Nanobody substitutions against an Ilumatobacter polyketide cyclase family protein

An arginine on a target helix stood out at this site, with a second arginine beside it and a nonpolar stretch of proline, leucine and valine nearby. The target was a polyketide cyclase/dehydrase/lipid transport protein from Ilumatobacter, possibly a single domain of it. Nothing was measured: all structures were predicted, and each effect reflects a computed assessment of the interface.

Target sequence: MKPWWVEREIAAPAGEAWALLVDVERWPAWGPSVSDAGLDGDAFGLGATGWVRTAVGVRVPFEITSFEDGEEWGWKVAGIPATDHRVRPVTDDRCVVGFGVPPLVAPYALVCRRALATIDGLLTG

Starting nanobody: QVQLQESGGGLVQAGGSLRLSCAASGNTDAFRFMGWYRQAPGKEREFVAAIDDDGGTEYADSVKGRFTISRDNAKNTVYLQMNSLKPEDTAVYYCASIFFAYWGQGTQVTVSS

In silico complex, binder last:
């Protein structure tokens, strides 16, 4: 089953968008479903683990299950495969940021579009 | 800690209109992403419309162009304006908080031909 990608072009370099996506401390600033988060070790990458506090206050573990530095990562949350995340450059000063989900219920597309709008604001404001 | 109260359902002829309301009380963070769902007899509950706290919306294909979701943040209330109603729209309509899985008790909408 192909993942469905929700995407936004942003007037910011891909490297800056990538840095925001892999900085676990910054996830609550743009991820509506995450109220807090932490990484267990020093480095974000394949096999890295940590925890998120959900919007309802429940703390759950995560593991990074796919990782292509500067391009894409995916994860499991509480043992369940979750969203993929990607960035691709358009120009030196523009990129596309996307969230990949398995076939979506429509409400989750709204959550992803809101997250992308917040990411845009953080990178361009 | 969170309460959702739907109102505005009723009996209406095909082609008619109804406006549903969902008054919310309690933790306002639970209301950032709100939605309407419906369940017809013998069918699974299905998504109708959703709205975020910034005016973003999403609709099921079956209602696009006929239904409009809106909100009044001062009143903590979400609305579903339903126009050009069809017998297929007959269902119990539920208001829900997307992240917190809170549901109202539902309001019956019946569309007669």
């Amino acid at each position: 089953m192909k993942p469905w990608w929700v995407e936004r072009e942003i007037a910011a370099p891909a490297g800056e968008a990538w840095a925001l996506l892999v900085d676990v401390e910054r996830w609550p600033a743009w991820g509506p479903s995450v109220s807090d988060a932490g990484l267990d070790g020093d480095a974000f990458g394949l096999g890295a683990t940590g925890w998120v506090r959900t919007a309802v206050g429940v703390r759950v573990p995560f593991e990074i299950t796919s990782f292509e530095d500067g391009e894409e990562w995916g994860w499991k949350v509480a043992g369940i495969p979750a969203t993929d995340h990607r960035v691709r450059p358009v120009t030196d000063d523009r990129c596309v940021v996307g969230f990949g989900v398995p076939p979506l219920v429509a409400p989750y597309a709204l959550v992803c579009r809101r997250a992308l709008a917040t990411i845009d604001g953080l990178l361009t404001g | 800690q969170v309460q959702l109260q739907e109102s505005g359902g009723g009996l209406v002829q095909a082609g008619g209109s109804l406006r549903l309301s969902c008054a919310a009380s309690g933790n306002t963070d639970a209301f950032r992403f709100m939605g309407w769902y419906r369940q017809a007899p013998g069918k699974e509950r299905e998504f109708v419309a959703a709205i975020d706290d910034d005016g973003g919306t999403e609709y099921a294909d079956s209602v696009k162009g006929r239904f409009t979701i809106s909100r009044d943040n001062a009143k903590n209330t979400v609305y579903l304006q339903m126009n050009s109603l069809k017998p297929e729209d007959t269902a119990v309509y539920y208001c829900a908080s997307i992240f917190f899985a809170y549901w109202g008790q539902g309001t019956q909408v019946t569309v007669s031909s």

Numbering is sequential along each chain, rather than by an antibody scheme. In the starting model, the binder's CDR2 faced target Arg113 and Arg114, while Phe33 of CDR1 lay against target Pro32, Leu110, Val111 and Arg114. Framework Phe47 met target Ala106 and Pro107, and CDR3 reached the target loops carrying Ser33, Ala55 and Val56. All substitutions were in the binder, and each mutant was compared with the template, the best design up to that point.

1. Phe33 to Arg, Asp54 to Asn and Phe100 to Ala together greatly reduced predicted binding. The model could not place this mutant with confidence, so its contacts were unknown. The substitutions put a positive charge where a ring had met target Leu110, Val111 and Arg114, removed an acid beside that arginine, and shortened a side chain facing target Ala55 and Val56. Any of these could have contributed.

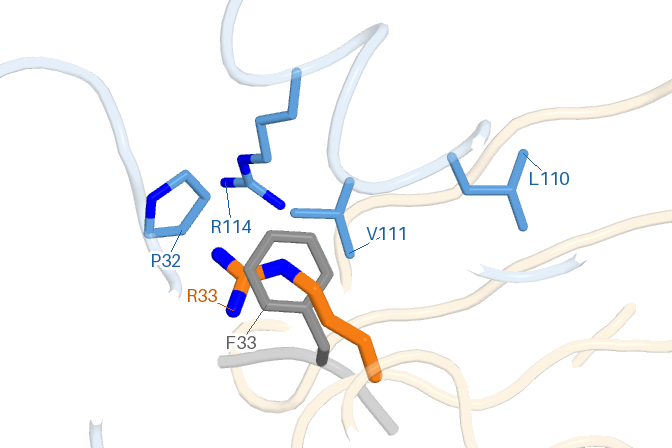
Binder Phe33 to Arg with target Pro32, Leu110, Val111 and Arg114, the old side chain in gray, the new one in orange and target residues in blue. Dashes in these pictures mark polar contacts in a single prediction; the text follows the consensus of the predictions, so the two can differ.

2. With Arg32 to Lys and Phe99 to Ile, predicted binding improved. Binder Arg32 had sat near the like charge of target Arg114, whereas the lysine had no lasting contact, and binder Asp54 now formed a salt bridge with Arg114. In CDR3, Ile99 kept the phenylalanine's contacts with target Pro32, Ser33 and Val111 but not Ala55. Relief of repulsion may have helped, though the substitutions were not separated. This mutant became the template.

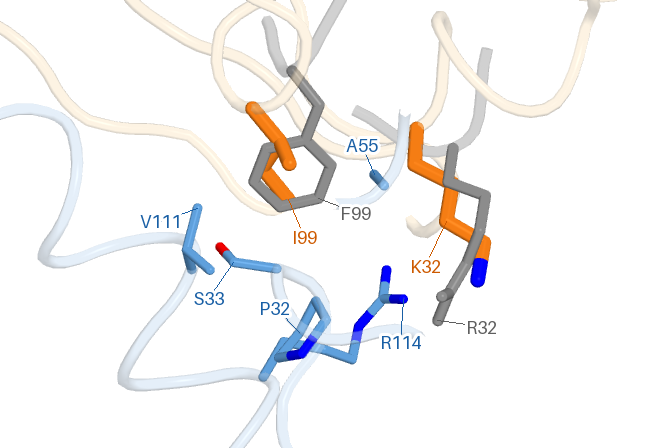
Binder Phe99 to Ile and Arg32 to Lys, with target Pro32, Ser33, Ala55, Val111 and Arg114.

3. Asp29 to Gln left predicted binding essentially unchanged. Neither side chain at this CDR1 position held a contact with the target. Binder Ile98 came to rest against target Pro107 without evident benefit, and the template was kept.

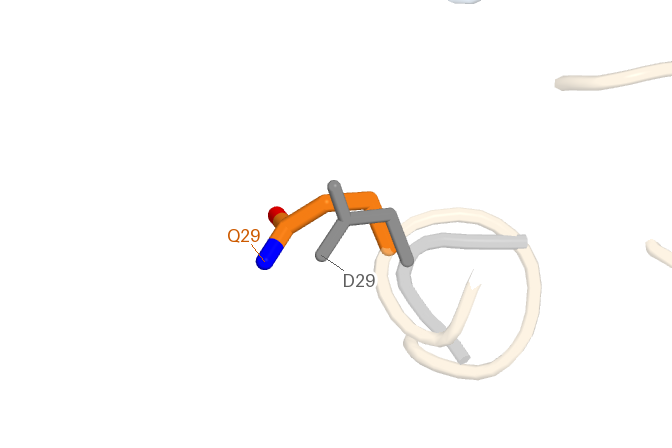
Binder Asp29 to Gln, with no target residue near enough to be drawn.

4. Asp53 to Ser was predicted to weaken binding. The CDR2 aspartate had formed a salt bridge with target Arg114, and serine offered only a hydrogen bond to it. A neutral hydroxyl was apparently a poor replacement for a carboxylate paired with the positive guanidinium group.

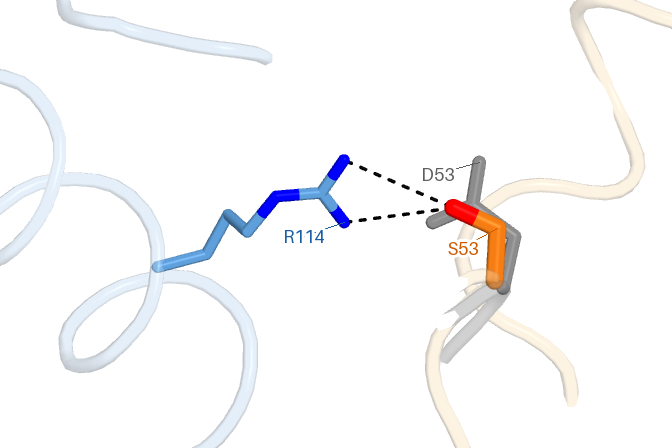
Binder Asp53 to Ser, with target Arg114.

5. The Gly56 to Asp mutant was predicted to bind more tightly. Glycine had only grazed target Leu110; aspartate lay against it and formed a salt bridge with target Arg113. Binder Thr57 also regained a backbone hydrogen bond to Arg113 seen in the starting model. A short acid seemed well suited to this spot between a leucine and an arginine, and Asp56 was carried forward.

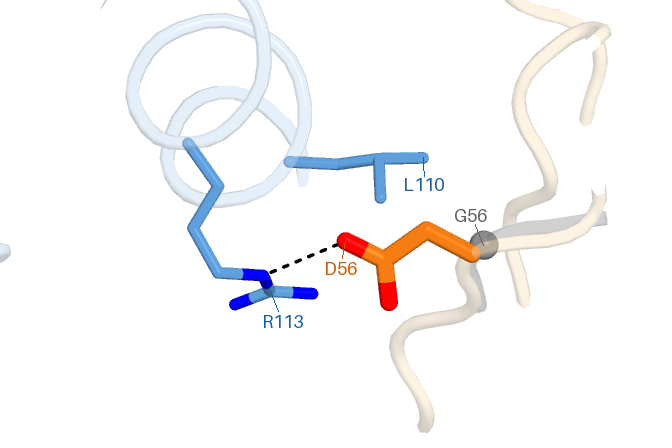
Binder Gly56 to Asp, with target Leu110 and Arg113.

6. Combining Asp29 to Gln, Glu58 to Leu and Phe100 to Gly improved predicted binding. Position 58 traded a salt bridge with target Arg113 for nonpolar contact with target Trp4, perhaps affordable because Asp56 already paired with that arginine. Gly100 merely brushed target Val56, and Gln29 lightly touched Ala55 and Val56. Binder Tyr37 and Ile98 settled against target Pro107, while Ile99 left target Val111. No substitution could be credited individually, and all three entered the template.

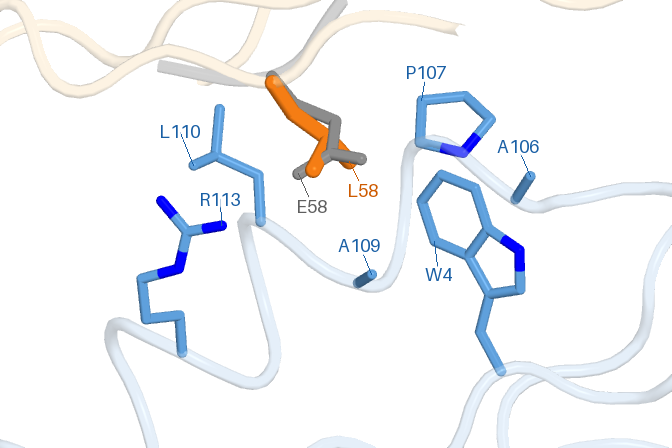
Binder Glu58 to Leu, with target Trp4, Ala106, Pro107, Ala109, Leu110 and Arg113.

7. Predicted binding fell sharply with Asn27 to Asp, Leu58 to Val and Ile98 to Leu. Position 27 lost its faint contact with target Val56, and the shorter Val58 met target Leu110 instead of Trp4. In CDR3, Ile98 had lain against target Pro107 and Tyr108, but leucine held neither. Poorer nonpolar fit was a plausible cause, although it could not be assigned to one position.

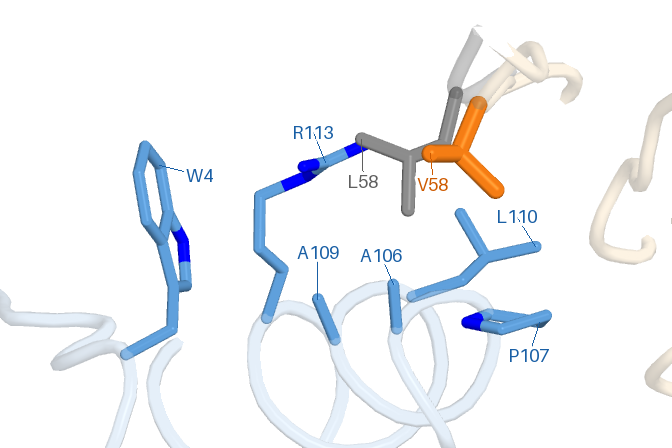
Binder Leu58 to Val, with target Trp4, Ala106, Pro107, Ala109, Leu110 and Arg113.

8. Ile51 to Pro was predicted to weaken binding greatly. Both residues only skimmed target Leu110, but binder Phe33 lost its hold on target Pro32, Leu110 and Arg114. New contacts from binder Ala50, Leu58 and Ile98 to target Pro107, Leu110 and Val105, respectively, did not compensate. Proline lacks a backbone amide hydrogen and may have distorted the strand leading into CDR2, shifting the interface.

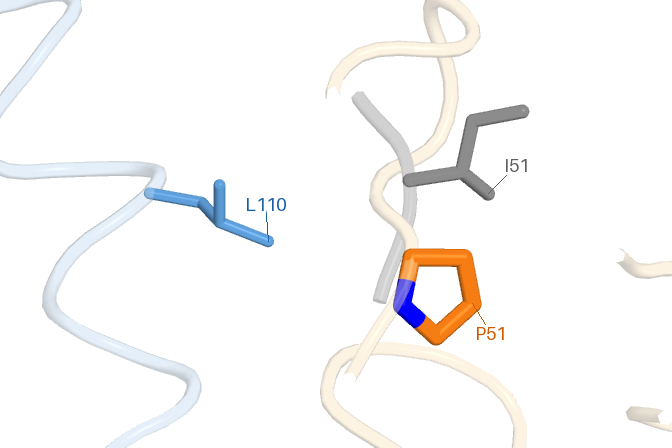
Binder Ile51 to Pro, with target Leu110.

9. Thr57 to Arg made no appreciable difference to predicted binding. The hydrogen bond from this CDR2 position to target Arg113 used the backbone and survived, which probably explained why so different a side chain was tolerated. The template retained threonine.

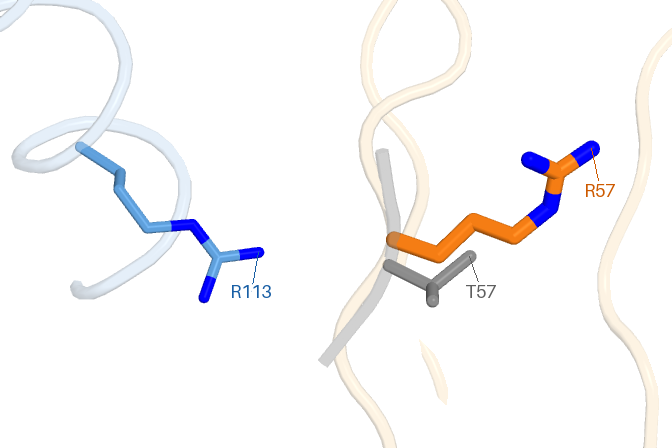
Binder Thr57 to Arg, with target Arg113.

10. A mutant carrying Asp53 to Glu, Tyr59 to Ser and Gly100 to Arg was predicted to bind far more weakly. Glu53 kept the charge but lost the salt bridge to target Arg114, suggesting that length mattered too. Position 59 made no lasting contact either way. Arg100 lay against target Ala55 and Val56 and hydrogen-bonded to the Ala55 backbone. Binder Ile99 gained target Ala55 and Val111, while Ile98 left Pro107. The added contacts evidently did not offset the losses.

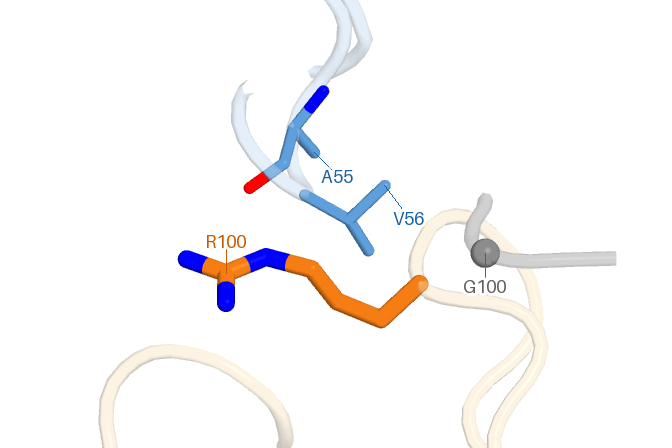
Binder Gly100 to Arg, with target Ala55 and Val56.

11. Thr28 to Glu, Asp54 to Gly and Ala101 to Gly were jointly predicted to strengthen binding. Positions 28 and 101 stayed clear of the target, and Gly54 gave up the salt bridge with target Arg114. Binder Ile99 recovered target Val111 as Ile98 left Pro107. These contacts did not readily explain the gain, though glycine may have eased the CDR2 turn. The mutant became the template.

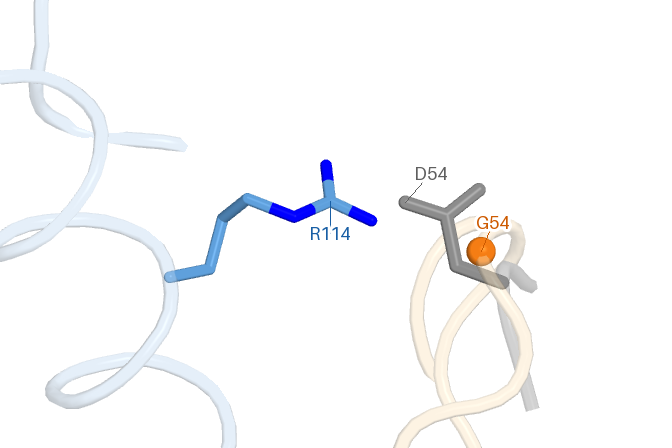
Binder Asp54 to Gly, with target Arg114.

12. Ile51 to Leu, Asp53 to Ala and Tyr102 to Trp reduced predicted binding. Leu51 remained marginal to target Leu110, Trp102 lost the tyrosine's light touch on target Val56, and binder Ile98 returned to target Pro107. Ala53 could not form the salt bridge with target Arg114, the likeliest cause given the earlier result with serine alone.

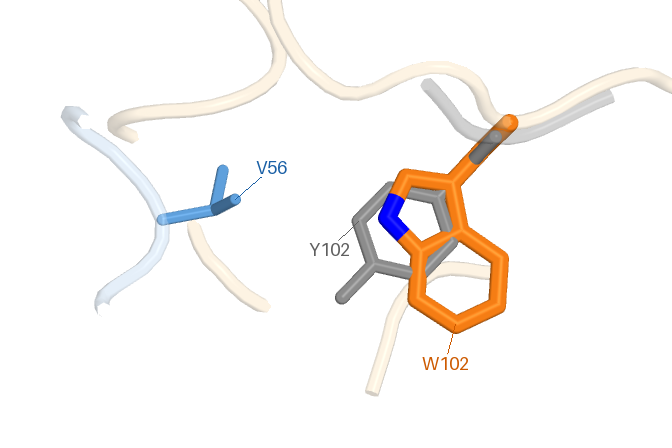
Binder Tyr102 to Trp, with target Val56.

13. After Met34 to Leu, predicted binding was about the same. Neither residue engaged the target. This position usually points into the nanobody core, where one medium-sized nonpolar side chain can often replace another. Methionine stayed in the template.

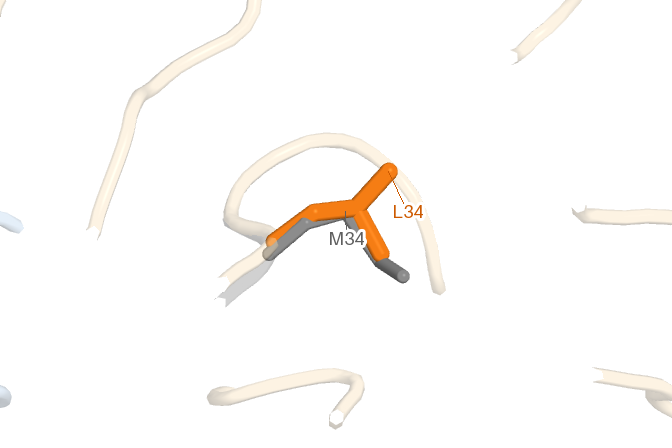
Binder Met34 to Leu, with no target residue within drawing range.

14. Phe31 to Arg, Gly54 to Asp and Asp56 to Glu left predicted binding effectively unchanged. Position 31 remained out of contact. Asp54 restored its salt bridge with target Arg114, but the longer Glu56 lost the one with Arg113 and only brushed that residue and Leu110. Binder Gln29 gained a hydrogen bond to the backbone of target Pro32 and contact with Ala55, and Tyr102 met target Val56. Gains and losses may have cancelled, and the template stood.

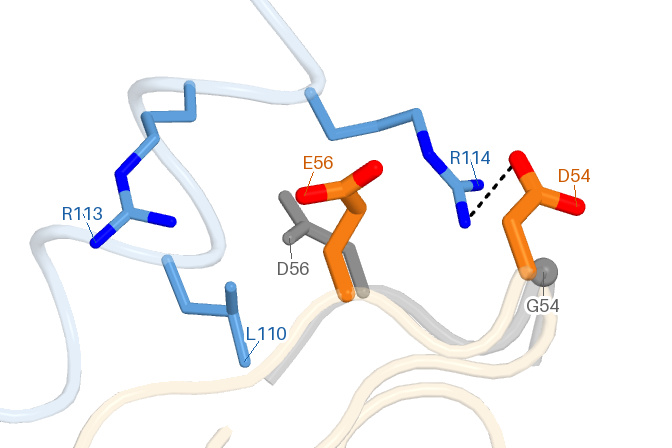
Binder Asp56 to Glu and Gly54 to Asp, with target Leu110, Arg113 and Arg114.

15. The Ile51 to Met mutant was predicted to bind about as tightly as the template and was not adopted. Methionine, like isoleucine, made only glancing contact with target Leu110. Its tolerance supported the idea that proline had disturbed the backbone here.

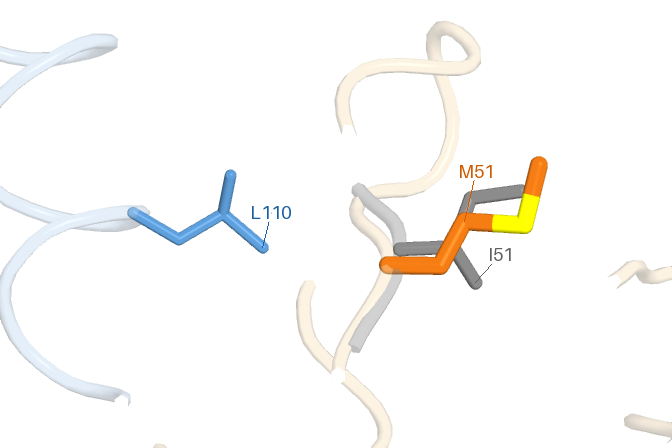
Binder Ile51 to Met, with target Leu110.

16. Phe33 to Met greatly reduced predicted binding. Methionine still reached target Leu110, Val111 and Arg114 but missed Pro32, which binder Ile99 took up. The size of the loss suggested that a broad, rigid ring filled the space between loop and helix better than a flexible chain. An aromatic face can also interact favorably with proline and arginine.

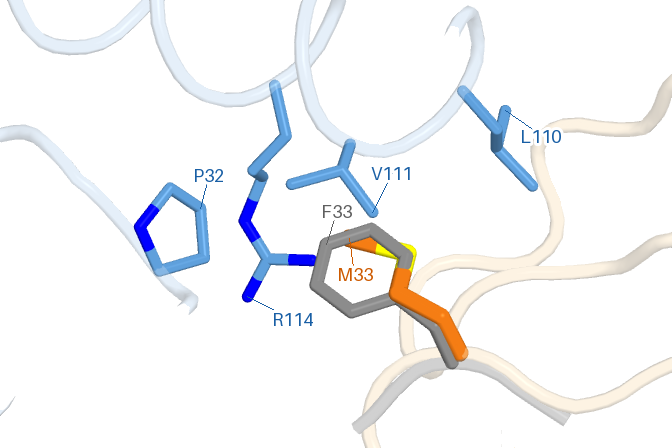
Binder Phe33 to Met, with target Pro32, Leu110, Val111 and Arg114.

17. With Asp53 to Ser, Ile99 to Glu and Gly100 to Leu, predicted binding dropped steeply. Ser53 no longer held target Arg114. Glu99 hydrogen-bonded to target Ser33 but abandoned the isoleucine's nonpolar contacts with Ala55 and Val111. Leu100 met target Val56, and binder Ile98 met target Pro107. Placing a charge beside a nonpolar patch may have compounded the loss of the salt bridge.

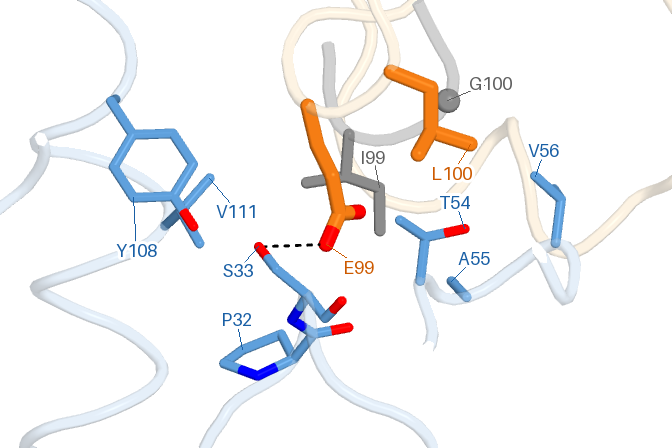
Binder Ile99 to Glu and Gly100 to Leu, with target Pro32, Ser33, Thr54, Ala55, Val56, Tyr108 and Val111.

18. Ile51 to Leu, Leu58 to Met and Gly100 to Asn were together predicted to weaken binding. Leu51 again only grazed target Leu110. In this template Leu58 rested on target Pro107, and methionine extended that contact to Ala106. Asn100 lay against target Val56, and binder Gln29 gained target Ala55. The contacts did not account for the decline.

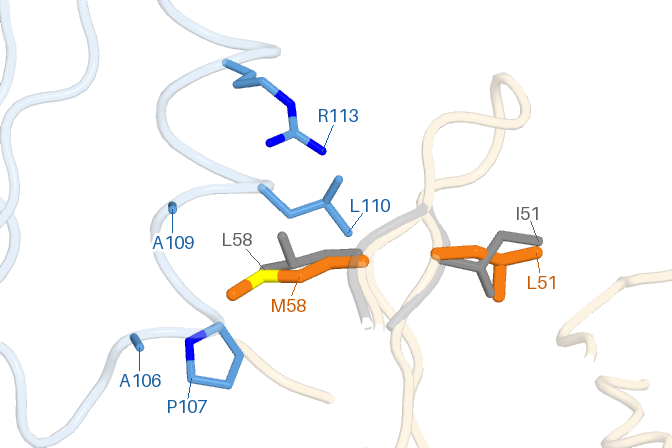
Binder Leu58 to Met and Ile51 to Leu, with target Ala106, Pro107, Ala109, Leu110 and Arg113.

The best design overall was mutant 11, with a confidently modelled interface and much better predicted binding than the start. It carried Thr28 to Glu, Asp29 to Gln, Arg32 to Lys, Asp54 to Gly, Gly56 to Asp, Glu58 to Leu, Phe99 to Ile, Phe100 to Gly and Ala101 to Gly.

Final nanobody: QVQLQESGGGLVQAGGSLRLSCAASGNEQAFKFMGWYRQAPGKEREFVAAIDDGGDTLYADSVKGRFTISRDNAKNTVYLQMNSLKPEDTAVYYCASIIGGYWGQGTQVTVSS

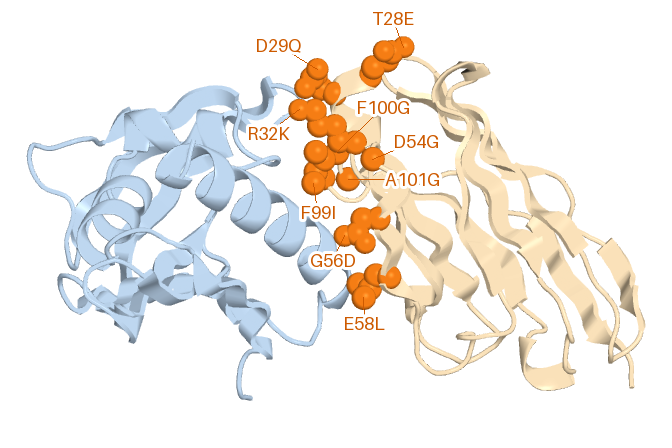
The whole final complex, with the target in pale blue, the binder in pale orange and side chains that differ from the start as orange spheres.

The predictions favored a binder that covered the target's nonpolar surface and met its arginines with short acids. Single substitutions gave the clearest support for Phe33 against target Pro32, Leu110, Val111 and Arg114, for Asp53 paired with Arg114, and for Asp56 paired with Arg113. Binder Asp52 also bridged to Arg114 but was never varied. Around these, binder Tyr37, Phe47 and Leu58 covered target Pro107, Ile99 met target Ala55 and Val111, and position 57 contributed through its backbone.

The predictions argued against losing the ring at binder position 33, neutralizing position 53 or placing proline at 51. More tentatively, because the evidence came from combined substitutions, they disfavored glutamate at 53, a charge at 99, arginine at 32 and replacement of Gly100. Extra contacts at the edge of the site did not reliably improve predicted binding.